# Varying a minibinder against the ATPase Soj

The target is the bacterial chromosome-partitioning ATPase Soj.

Target sequence: MNVLALVTQKGGTGKSSLAVSLAVAAHERGLRTYVIDLDPQGTAKNWYERRKEEGIEVASLNASQVEAAIGMLNKQGIELVIIDTPGVDSPATTAAMKVATLCLIPARPSVADIEATRPTIQSLNKLAKPFAFVLNQCPPGRSIRTNDAFRVLQLSGAVASTPLAIRADHQDAMATGQGVTERDTNSKAAAEIRELLQWAITRMEGKVNEQETRVA

Starting binder sequence: MFELLAEVLGELLRRGYVTFEDFLRVYFKVFRRKNPRLAEEVYERLLRRPGSTIGMLMVVARYSDLFEDEDLEELIRDFRAAGRRGARRRGE

Here is the predicted structure of the unmutated complex.
Amino acid sequence: MNVLALVTQKGGTGKSSLAVSLAVAAHERGLRTYVIDLDPQGTAKNWYERRKEEGIEVASLNASQVEAAIGMLNKQGIELVIIDTPGVDSPATTAAMKVATLCLIPARPSVADIEATRPTIQSLNKLAKPFAFVLNQCPPGRSIRTNDAFRVLQLSGAVASTPLAIRADHQDAMATGQGVTERDTNSKAAAEIRELLQWAITRMEGKVNEQETRVA
Amino acid sequence: MFELLAEVLGELLRRGYVTFEDFLRVYFKVFRRKNPRLAEEVYERLLRRPGSTIGMLMVVARYSDLFEDEDLEELIRDFRAAGRRGARRRGE
Repeated sequence: MNVLALVTQKGGTGKSSLAVSLAVAAHERGLRTYVIDLDPQGTAKNWYERRKEEGIEVASLNASQVEAAIGMLNKQGIELVIIDTPGVDSPATTAAMKVATLCLIPARPSVADIEATRPTIQSLNKLAKPFAFVLNQCPPGRSIRTNDAFRVLQLSGAVASTPLAIRADHQDAMATGQGVTERDTNSKAAAEIRELLQWAITRMEGKVNEQETRVA
Repeated sequence: MFELLAEVLGELLRRGYVTFEDFLRVYFKVFRRKNPRLAEEVYERLLRRPGSTIGMLMVVARYSDLFEDEDLEELIRDFRAAGRRGARRRGE
């Protein structure tokens, strides 16, 4: 079972929107997928309450419940768990980092957002947890700002190869309890989410294989 | 204790020996005793959107901090009793 945690210290980076759209895309690919919402605001849980489609569930948990819940989901045959977190300094965020196969750090291509990732990076390095950045809410098309952000983030860790552009699709999908891939499968937002999901799956599977090779 | 409850309830739900209605009756009898306002809120939420087997187990995990070991023992006992009745209904 793979566990993908979305972690950030800064609001407005689109973390919860990414979490639910990635879950929908994974479900569409036939992965048995579950979402854990650790954010007290309950953004992913509220999304679920609006959702009319079946096949994906969201649960709100406390920090103390995360490890037991992951064990239970694994026994029930869940293949992918996506965790939406409240922030770096939360016990819930730390609990998510400890159980994660990979942590994704969404960031906008701005100096303020890039600098705001530093405490998250420090926490993940202390836990020796694999992580990667996801550039989100980028200007559509080619952007010097996005390219510069990509290079700067690469100094600190892996960066997902596909930046996610600013698109109304993400907010529209949140409003209807949908993911962008099921709302309009041919949209640019849908393509970006599928590319991100594939990149993340490949990286999580690569980490398992690297660990097995190194210890053998 | 919680791990045993989750295993027992999970199996009974998967086999259909405990139905969603059985789950609501047994679980909320104890939950209402622990926190009646919260229990009512959660009960109404479940009526609007009944969960899968996994969903019901996650509700139990979510509120597990409200329950003492004696409460969990009562739940295990009562779910097993409901499961025996459910097995007879199914001819198993």

All structures and binding outcomes described here are computed predictions, and none is a laboratory measurement.

## 1. Arg49Ile

The Arg49Ile variant is predicted to bind worse than the starting sequence, which remains the working design. From a binder loop, Arg49 hydrogen bonds to the backbone of target Tyr48, Arg51 and Glu53 and lies against Tyr48 and Arg51. The variant cannot be placed reliably on the target, so its contacts are unknown. An isoleucine side chain cannot donate hydrogen bonds, which probably makes it a poor partner for this stretch of backbone.

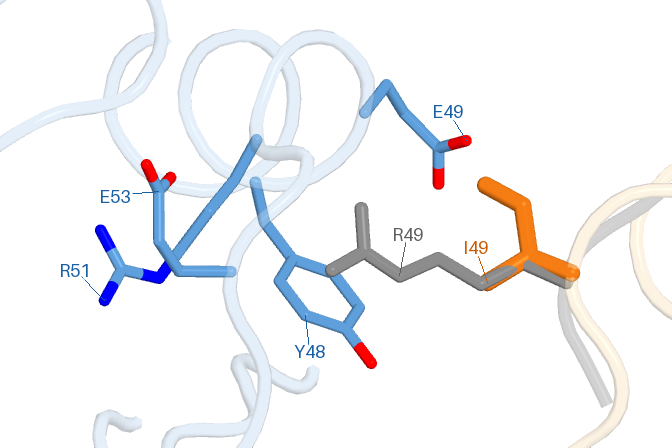
Arg49Ile, laid onto the starting design's pose, with the old side chain gray, the new one orange, and target Tyr48, Glu49, Arg51 and Glu53 blue. In every panel, a dashed line is a polar contact in that particular model; only those that persist from model to model count as bonds in the text.

## 2. Ile54Leu

With Ile54Leu, predicted binding is reduced, and the mutation is dropped. Ile54, in binder helix 4, rests against target Tyr34, Gln76 and Ile78, whereas the leucine variant has no dependable modelled placement. The two residues are alike in size and hydrophobicity but branch at different carbons, so the site may be sensitive to where the bulk lies.

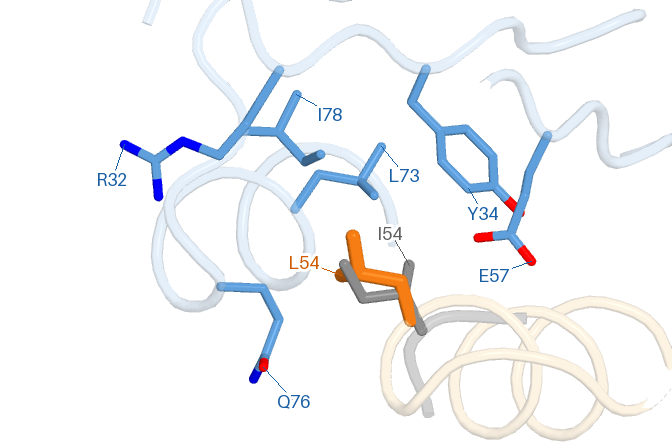
Ile54Leu among target residues including Tyr34, Leu73, Gln76 and Ile78.

## 3. Thr53Pro

Thr53Pro is computed to be strongly favorable and enters the working design. Neither residue makes a lasting contact with the target, and a backbone hydrogen bond from binder Ala61 to target Gln65 is lost, so the contacts do not explain the gain. Position 53 lies at the start of helix 4, where proline often fits well. Its ring restricts the backbone and may help hold the helix in a suitable position.

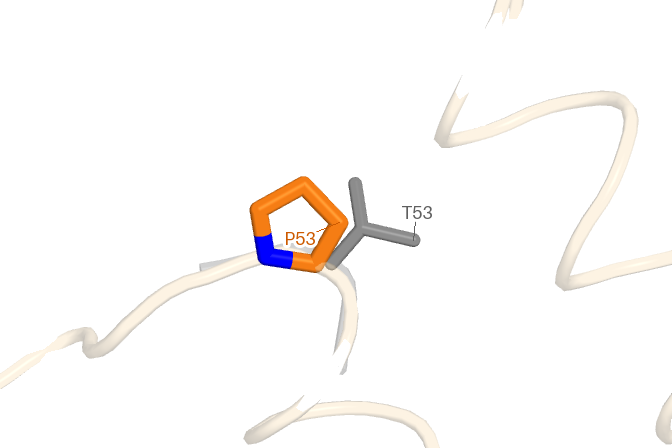
Thr53Pro, with no target residue near enough to be drawn.

## 4. Asp65Ala

The Asp65Ala variant is a much poorer predicted binder, so aspartate stays. Binder Asp65, in helix 4, only grazes target Ser64 and Gln65, yet the alanine variant yields no trustworthy arrangement of the complex. Such light contact does not account for so large an effect. The carboxylate might support the binder's own structure or charge balance.

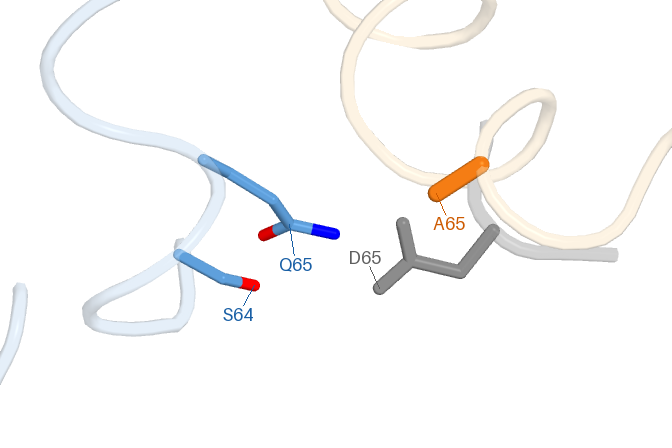
Asp65Ala beside target Ser64 and Gln65.

## 5. Arg49Gln

Predicted binding is greatly reduced by Arg49Gln, and the working design keeps arginine. Here binder Arg49 hydrogen bonds to the backbone of target Tyr48 and Arg51 and to the Tyr48 side chain. Glutamine still lies against Tyr48 and bonds to its backbone, but loses the other hydrogen bonds. Taken with the isoleucine result, this suggests that the site favors arginine's reach and broad hydrogen-bonding tip.

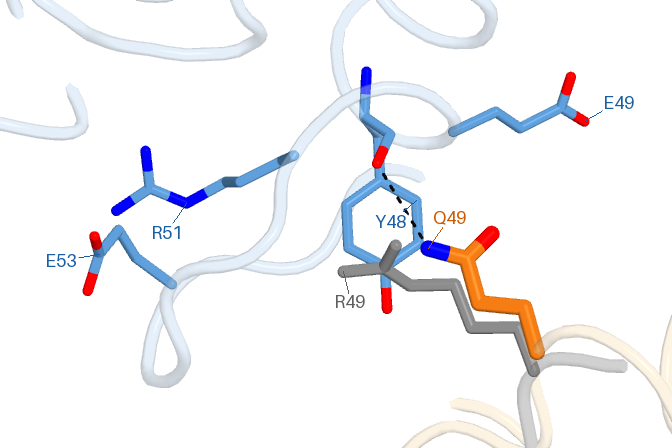
Arg49Gln with target Tyr48, Glu49, Arg51 and Glu53.

## 6. Gly10Gln

Gly10Gln is computed to be unfavorable and is set aside. Gly10, in binder helix 1, makes only faint contact with target Gln76, while glutamine lies against target Lys75. An added contact is therefore no guarantee of improvement. One possible reading is that glycine, having no side chain, lets this helix approach the target more comfortably.

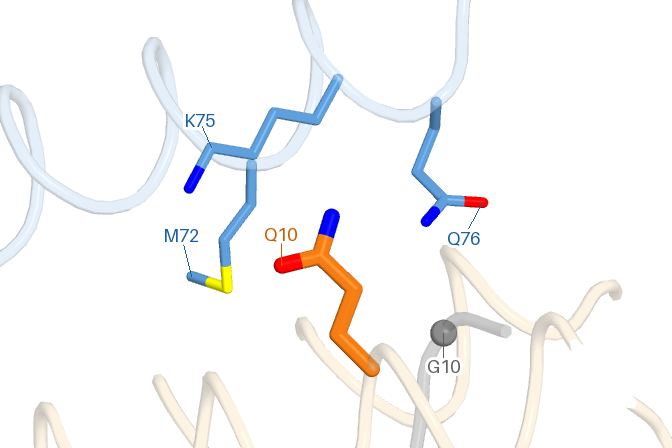
Gly10Gln near target Met72, Lys75 and Gln76.

## 7. Met58Leu

The Met58Leu variant is predicted to bind worse, so methionine is retained. From helix 4, Met58 spreads across a largely hydrophobic patch formed by target Tyr34, Ala59, Leu61, Ala69 and Leu73. Leucine keeps Tyr34, Ala59 and Ala69 but no longer reaches the target's Leu61 or Leu73. Methionine's longer, unbranched and more flexible chain probably follows this surface more closely.

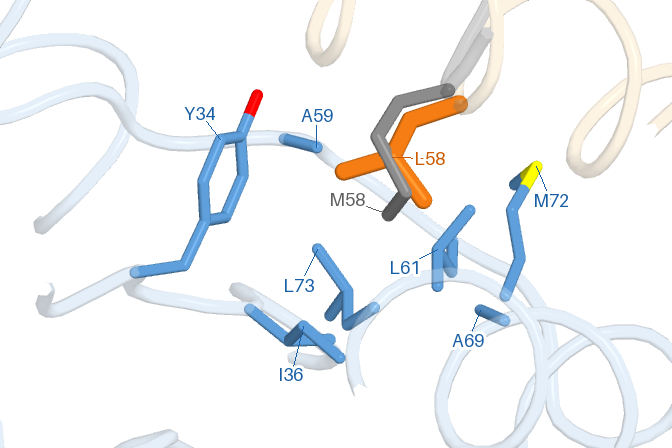
Met58Leu amid target residues including Tyr34, Ala59, Leu61, Ala69 and Leu73.

## 8. Phe2Asn

Phe2Asn leaves predicted binding essentially unchanged and is not carried forward. The ring of Phe2, in helix 1, sits against target Ala68 and Met72, whereas asparagine has no persistent target contact. Elsewhere, the backbone hydrogen bond between binder Ala61 and target Gln65 returns. Either the ring contributes little or the regained bond offsets its loss, and this variant cannot separate those possibilities.

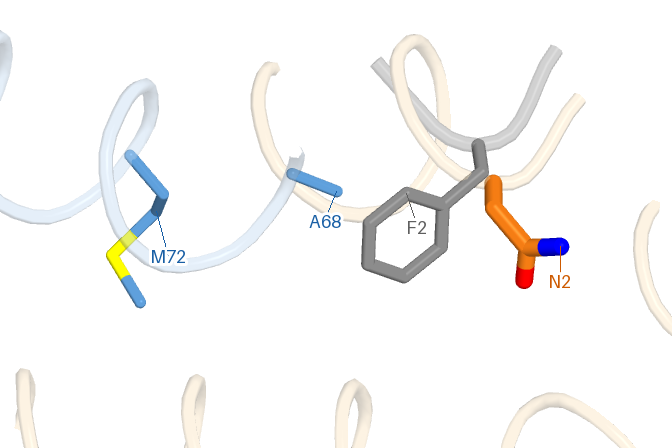
Phe2Asn next to target Ala68 and Met72.

## 9. Ala61Leu

Ala61Leu gives a much better predicted binder and joins Thr53Pro in the working design. Alanine at this helix 4 position scarcely reaches target Gln65 and Met72. Leucine nestles among target Leu61, Gln65, Ala68, Ala69 and Met72, and its backbone hydrogen bonds to Gln65. The likely benefit is that a larger nonpolar side chain buries surface that alanine leaves uncovered. Other contacts shift as well: binder Arg49 regains its bond to the backbone of target Glu53, while binder Met58 loses touch with target Leu61.

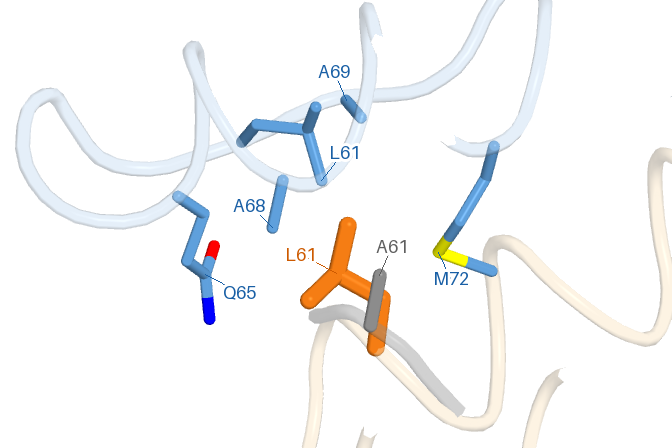
Binder Ala61Leu with target Leu61, Gln65, Ala68, Ala69 and Met72.

## 10. Ile54Ala

Predicted binding is improved by Ile54Ala, and the working design becomes Thr53Pro/Ile54Ala/Ala61Leu. Alanine still meets target Tyr34 and Gln76 but gives up isoleucine's contact with Ile78. Meanwhile, the backbone of binder Gly10 gains a hydrogen bond to target Gln76. Removing bulk may let the binder settle closer, a reading that also fits leucine being awkward in a confined space.

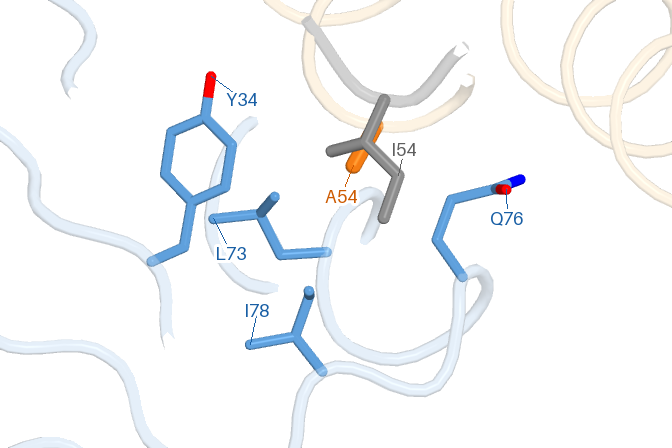
Ile54Ala facing target Tyr34, Leu73, Gln76 and Ile78.

## 11. Ala54Tyr

Ala54Tyr is computed to be strongly unfavorable, and alanine stays. Tyrosine keeps the contacts with target Tyr34 and Gln76 and adds Leu73 and Ile78, but the backbone hydrogen bond between binder Gly10 and target Gln76 disappears. The large ring plausibly props the surfaces apart even as it touches more of the target. Of the residues tried at position 54, the smallest fares best.

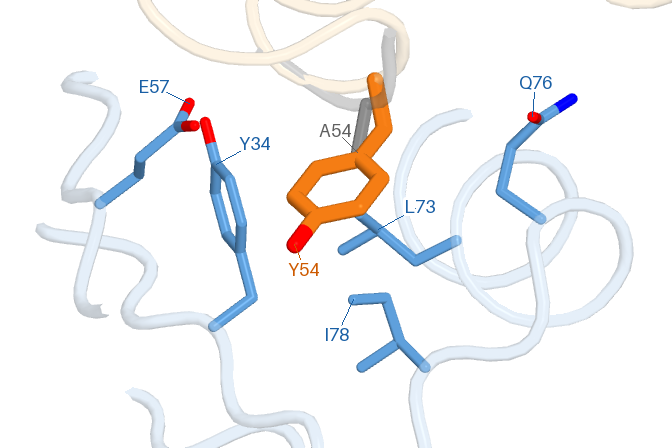
Ala54Tyr with target Tyr34, Glu57, Leu73, Gln76 and Ile78.

## 12. Leu57Met

The Leu57Met variant is predicted to bind about as well as the working design, which keeps leucine. Both side chains extend from helix 4 to lie against target Met72 and Gln76. Binder Ala54 also picks up a contact with target Ile78, without evident benefit. Position 57 seems to accept either of these similarly sized hydrophobic residues, unlike its neighbor at 58.

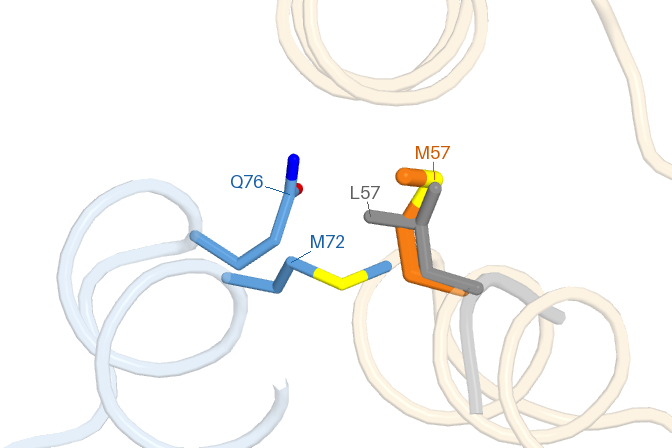
Leu57Met alongside target Met72 and Gln76.

## 13. Leu61Gln

Leu61Gln makes a far poorer predicted binder and is discarded. Glutamine preserves the backbone hydrogen bond to target Gln65 and the contacts with Gln65 and Met72, but loses those with target Leu61, Ala68 and Ala69. A polar amide is probably ill suited to this mostly nonpolar patch, so length alone seems insufficient. Binder Arg45 also comes close to target Lys45, and repulsion between their positive charges may add to the penalty.

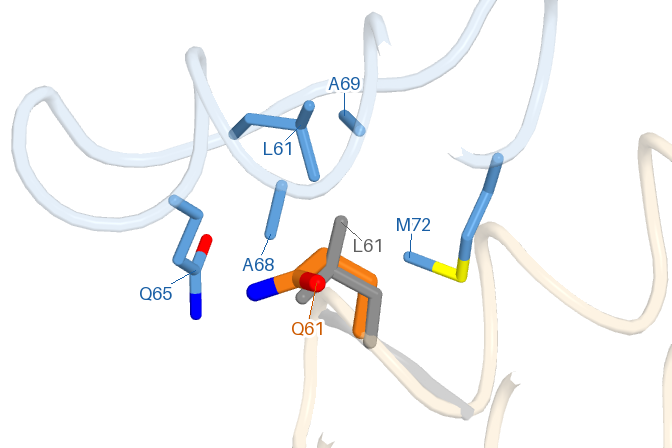
Binder Leu61Gln among target Leu61, Gln65, Ala68, Ala69 and Met72.

## 14. Glu7Trp

Glu7Trp is computed to be roughly neutral and is not adopted. Glu7, in helix 1, forms a salt bridge with target Lys75, which tryptophan merely brushes. Salt bridges exposed to water often contribute little, because both charges are already well solvated when apart. That may be the case here.

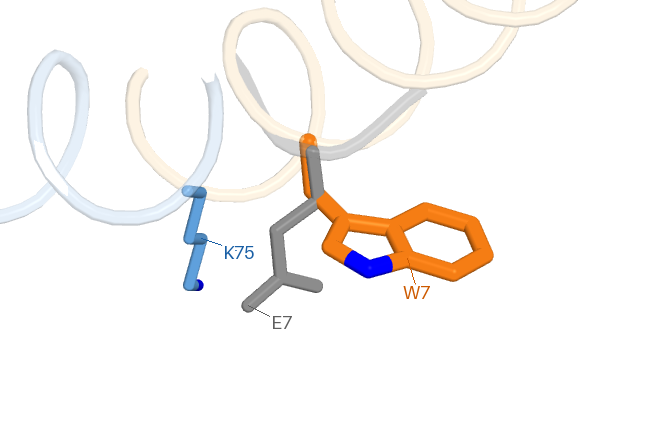
Glu7Trp opposite target Lys75.

## 15. Glu7His

With Glu7His, predicted binding is about unchanged, so glutamate remains. Histidine also trades the salt bridge for a glancing contact with target Lys75. That two quite different replacements give the same outcome strengthens the inference that this charge pair is dispensable.

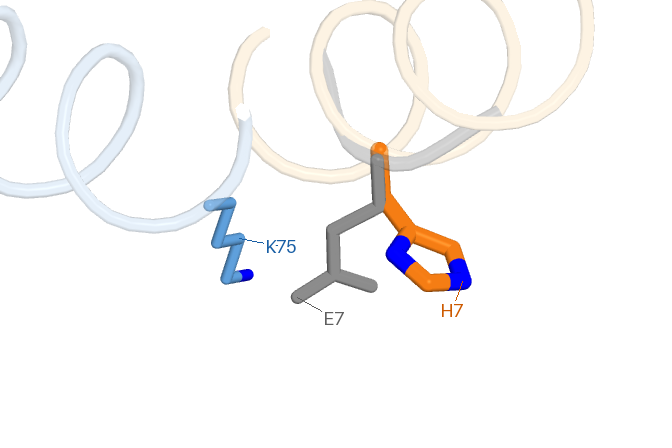
Glu7His beside target Lys75.

## 16. Gly55Asn

The Gly55Asn variant is a comparable predicted binder, and the working design keeps glycine. Gly55, in helix 4, has only marginal contact with target Tyr34 and Glu57. Asparagine hydrogen bonds to Tyr34 and rests against Glu57. These interactions may simply repay the cost of stripping water from the amide and holding it still.

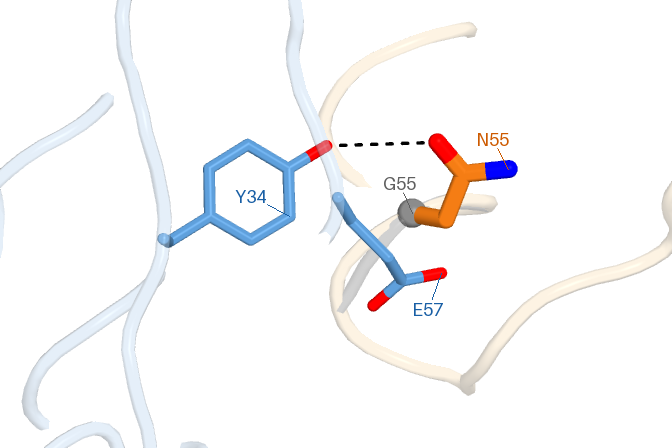
Gly55Asn with target Tyr34 and Glu57.

## The final design and what the predictions favor

The best design overall is Thr53Pro/Ile54Ala/Ala61Leu. It is predicted to bind far better than the starting design, and its interface is modelled with confidence.

Final binder sequence: MFELLAEVLGELLRRGYVTFEDFLRVYFKVFRRKNPRLAEEVYERLLRRPGSPAGMLMVVLRYSDLFEDEDLEELIRDFRAAGRRGARRRGE

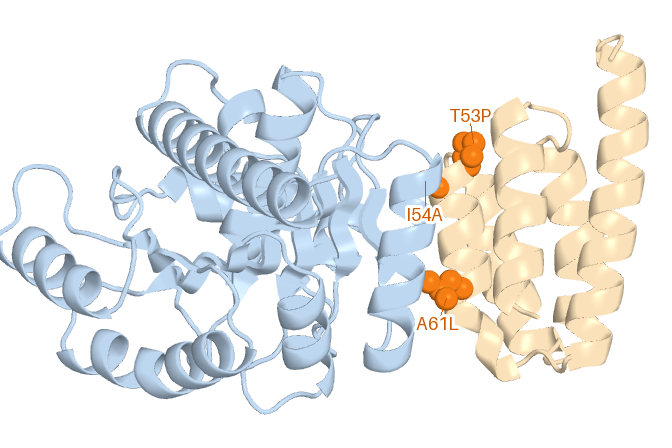
The whole final complex, with the target pale blue, the binder pale orange, and the side chains changed by Thr53Pro/Ile54Ala/Ala61Leu as orange spheres.

Against Soj, the predictions favor a closely fitted hydrophobic face on binder helix 4. Leucine at 61 covers the patch around target Ala68, Ala69 and Met72 far better than alanine or glutamine. Methionine is preferred to leucine at 58, where it spans target Tyr34 and Leu73, while either serves at 57. Position 54 does best with a small alanine, and position 53 with proline, despite its lack of stable target contact.

Hydrogen bonds flank this face. The predictions favor arginine at binder position 49, where it engages the backbone of target Tyr48, Arg51 and Glu53, and glycine at 10, whose backbone bonds to target Gln76. Binder Ser52 bonds to target Glu57, and binder Arg62 to target Ser60 and Gln65, although no variant tests their importance. Binder Asp65 is also worth keeping, for reasons the contacts leave unclear. Positions 2, 7 and 55 tolerate the replacements tried.

The changes to avoid, as computed, are added bulk at binder positions 10 and 54, a shorter reach at 49 and 58, a tiny or polar side chain at 61, and alanine at 65. The predictions favor side chains whose size and chemistry match their site, even when an alternative touches more of the target.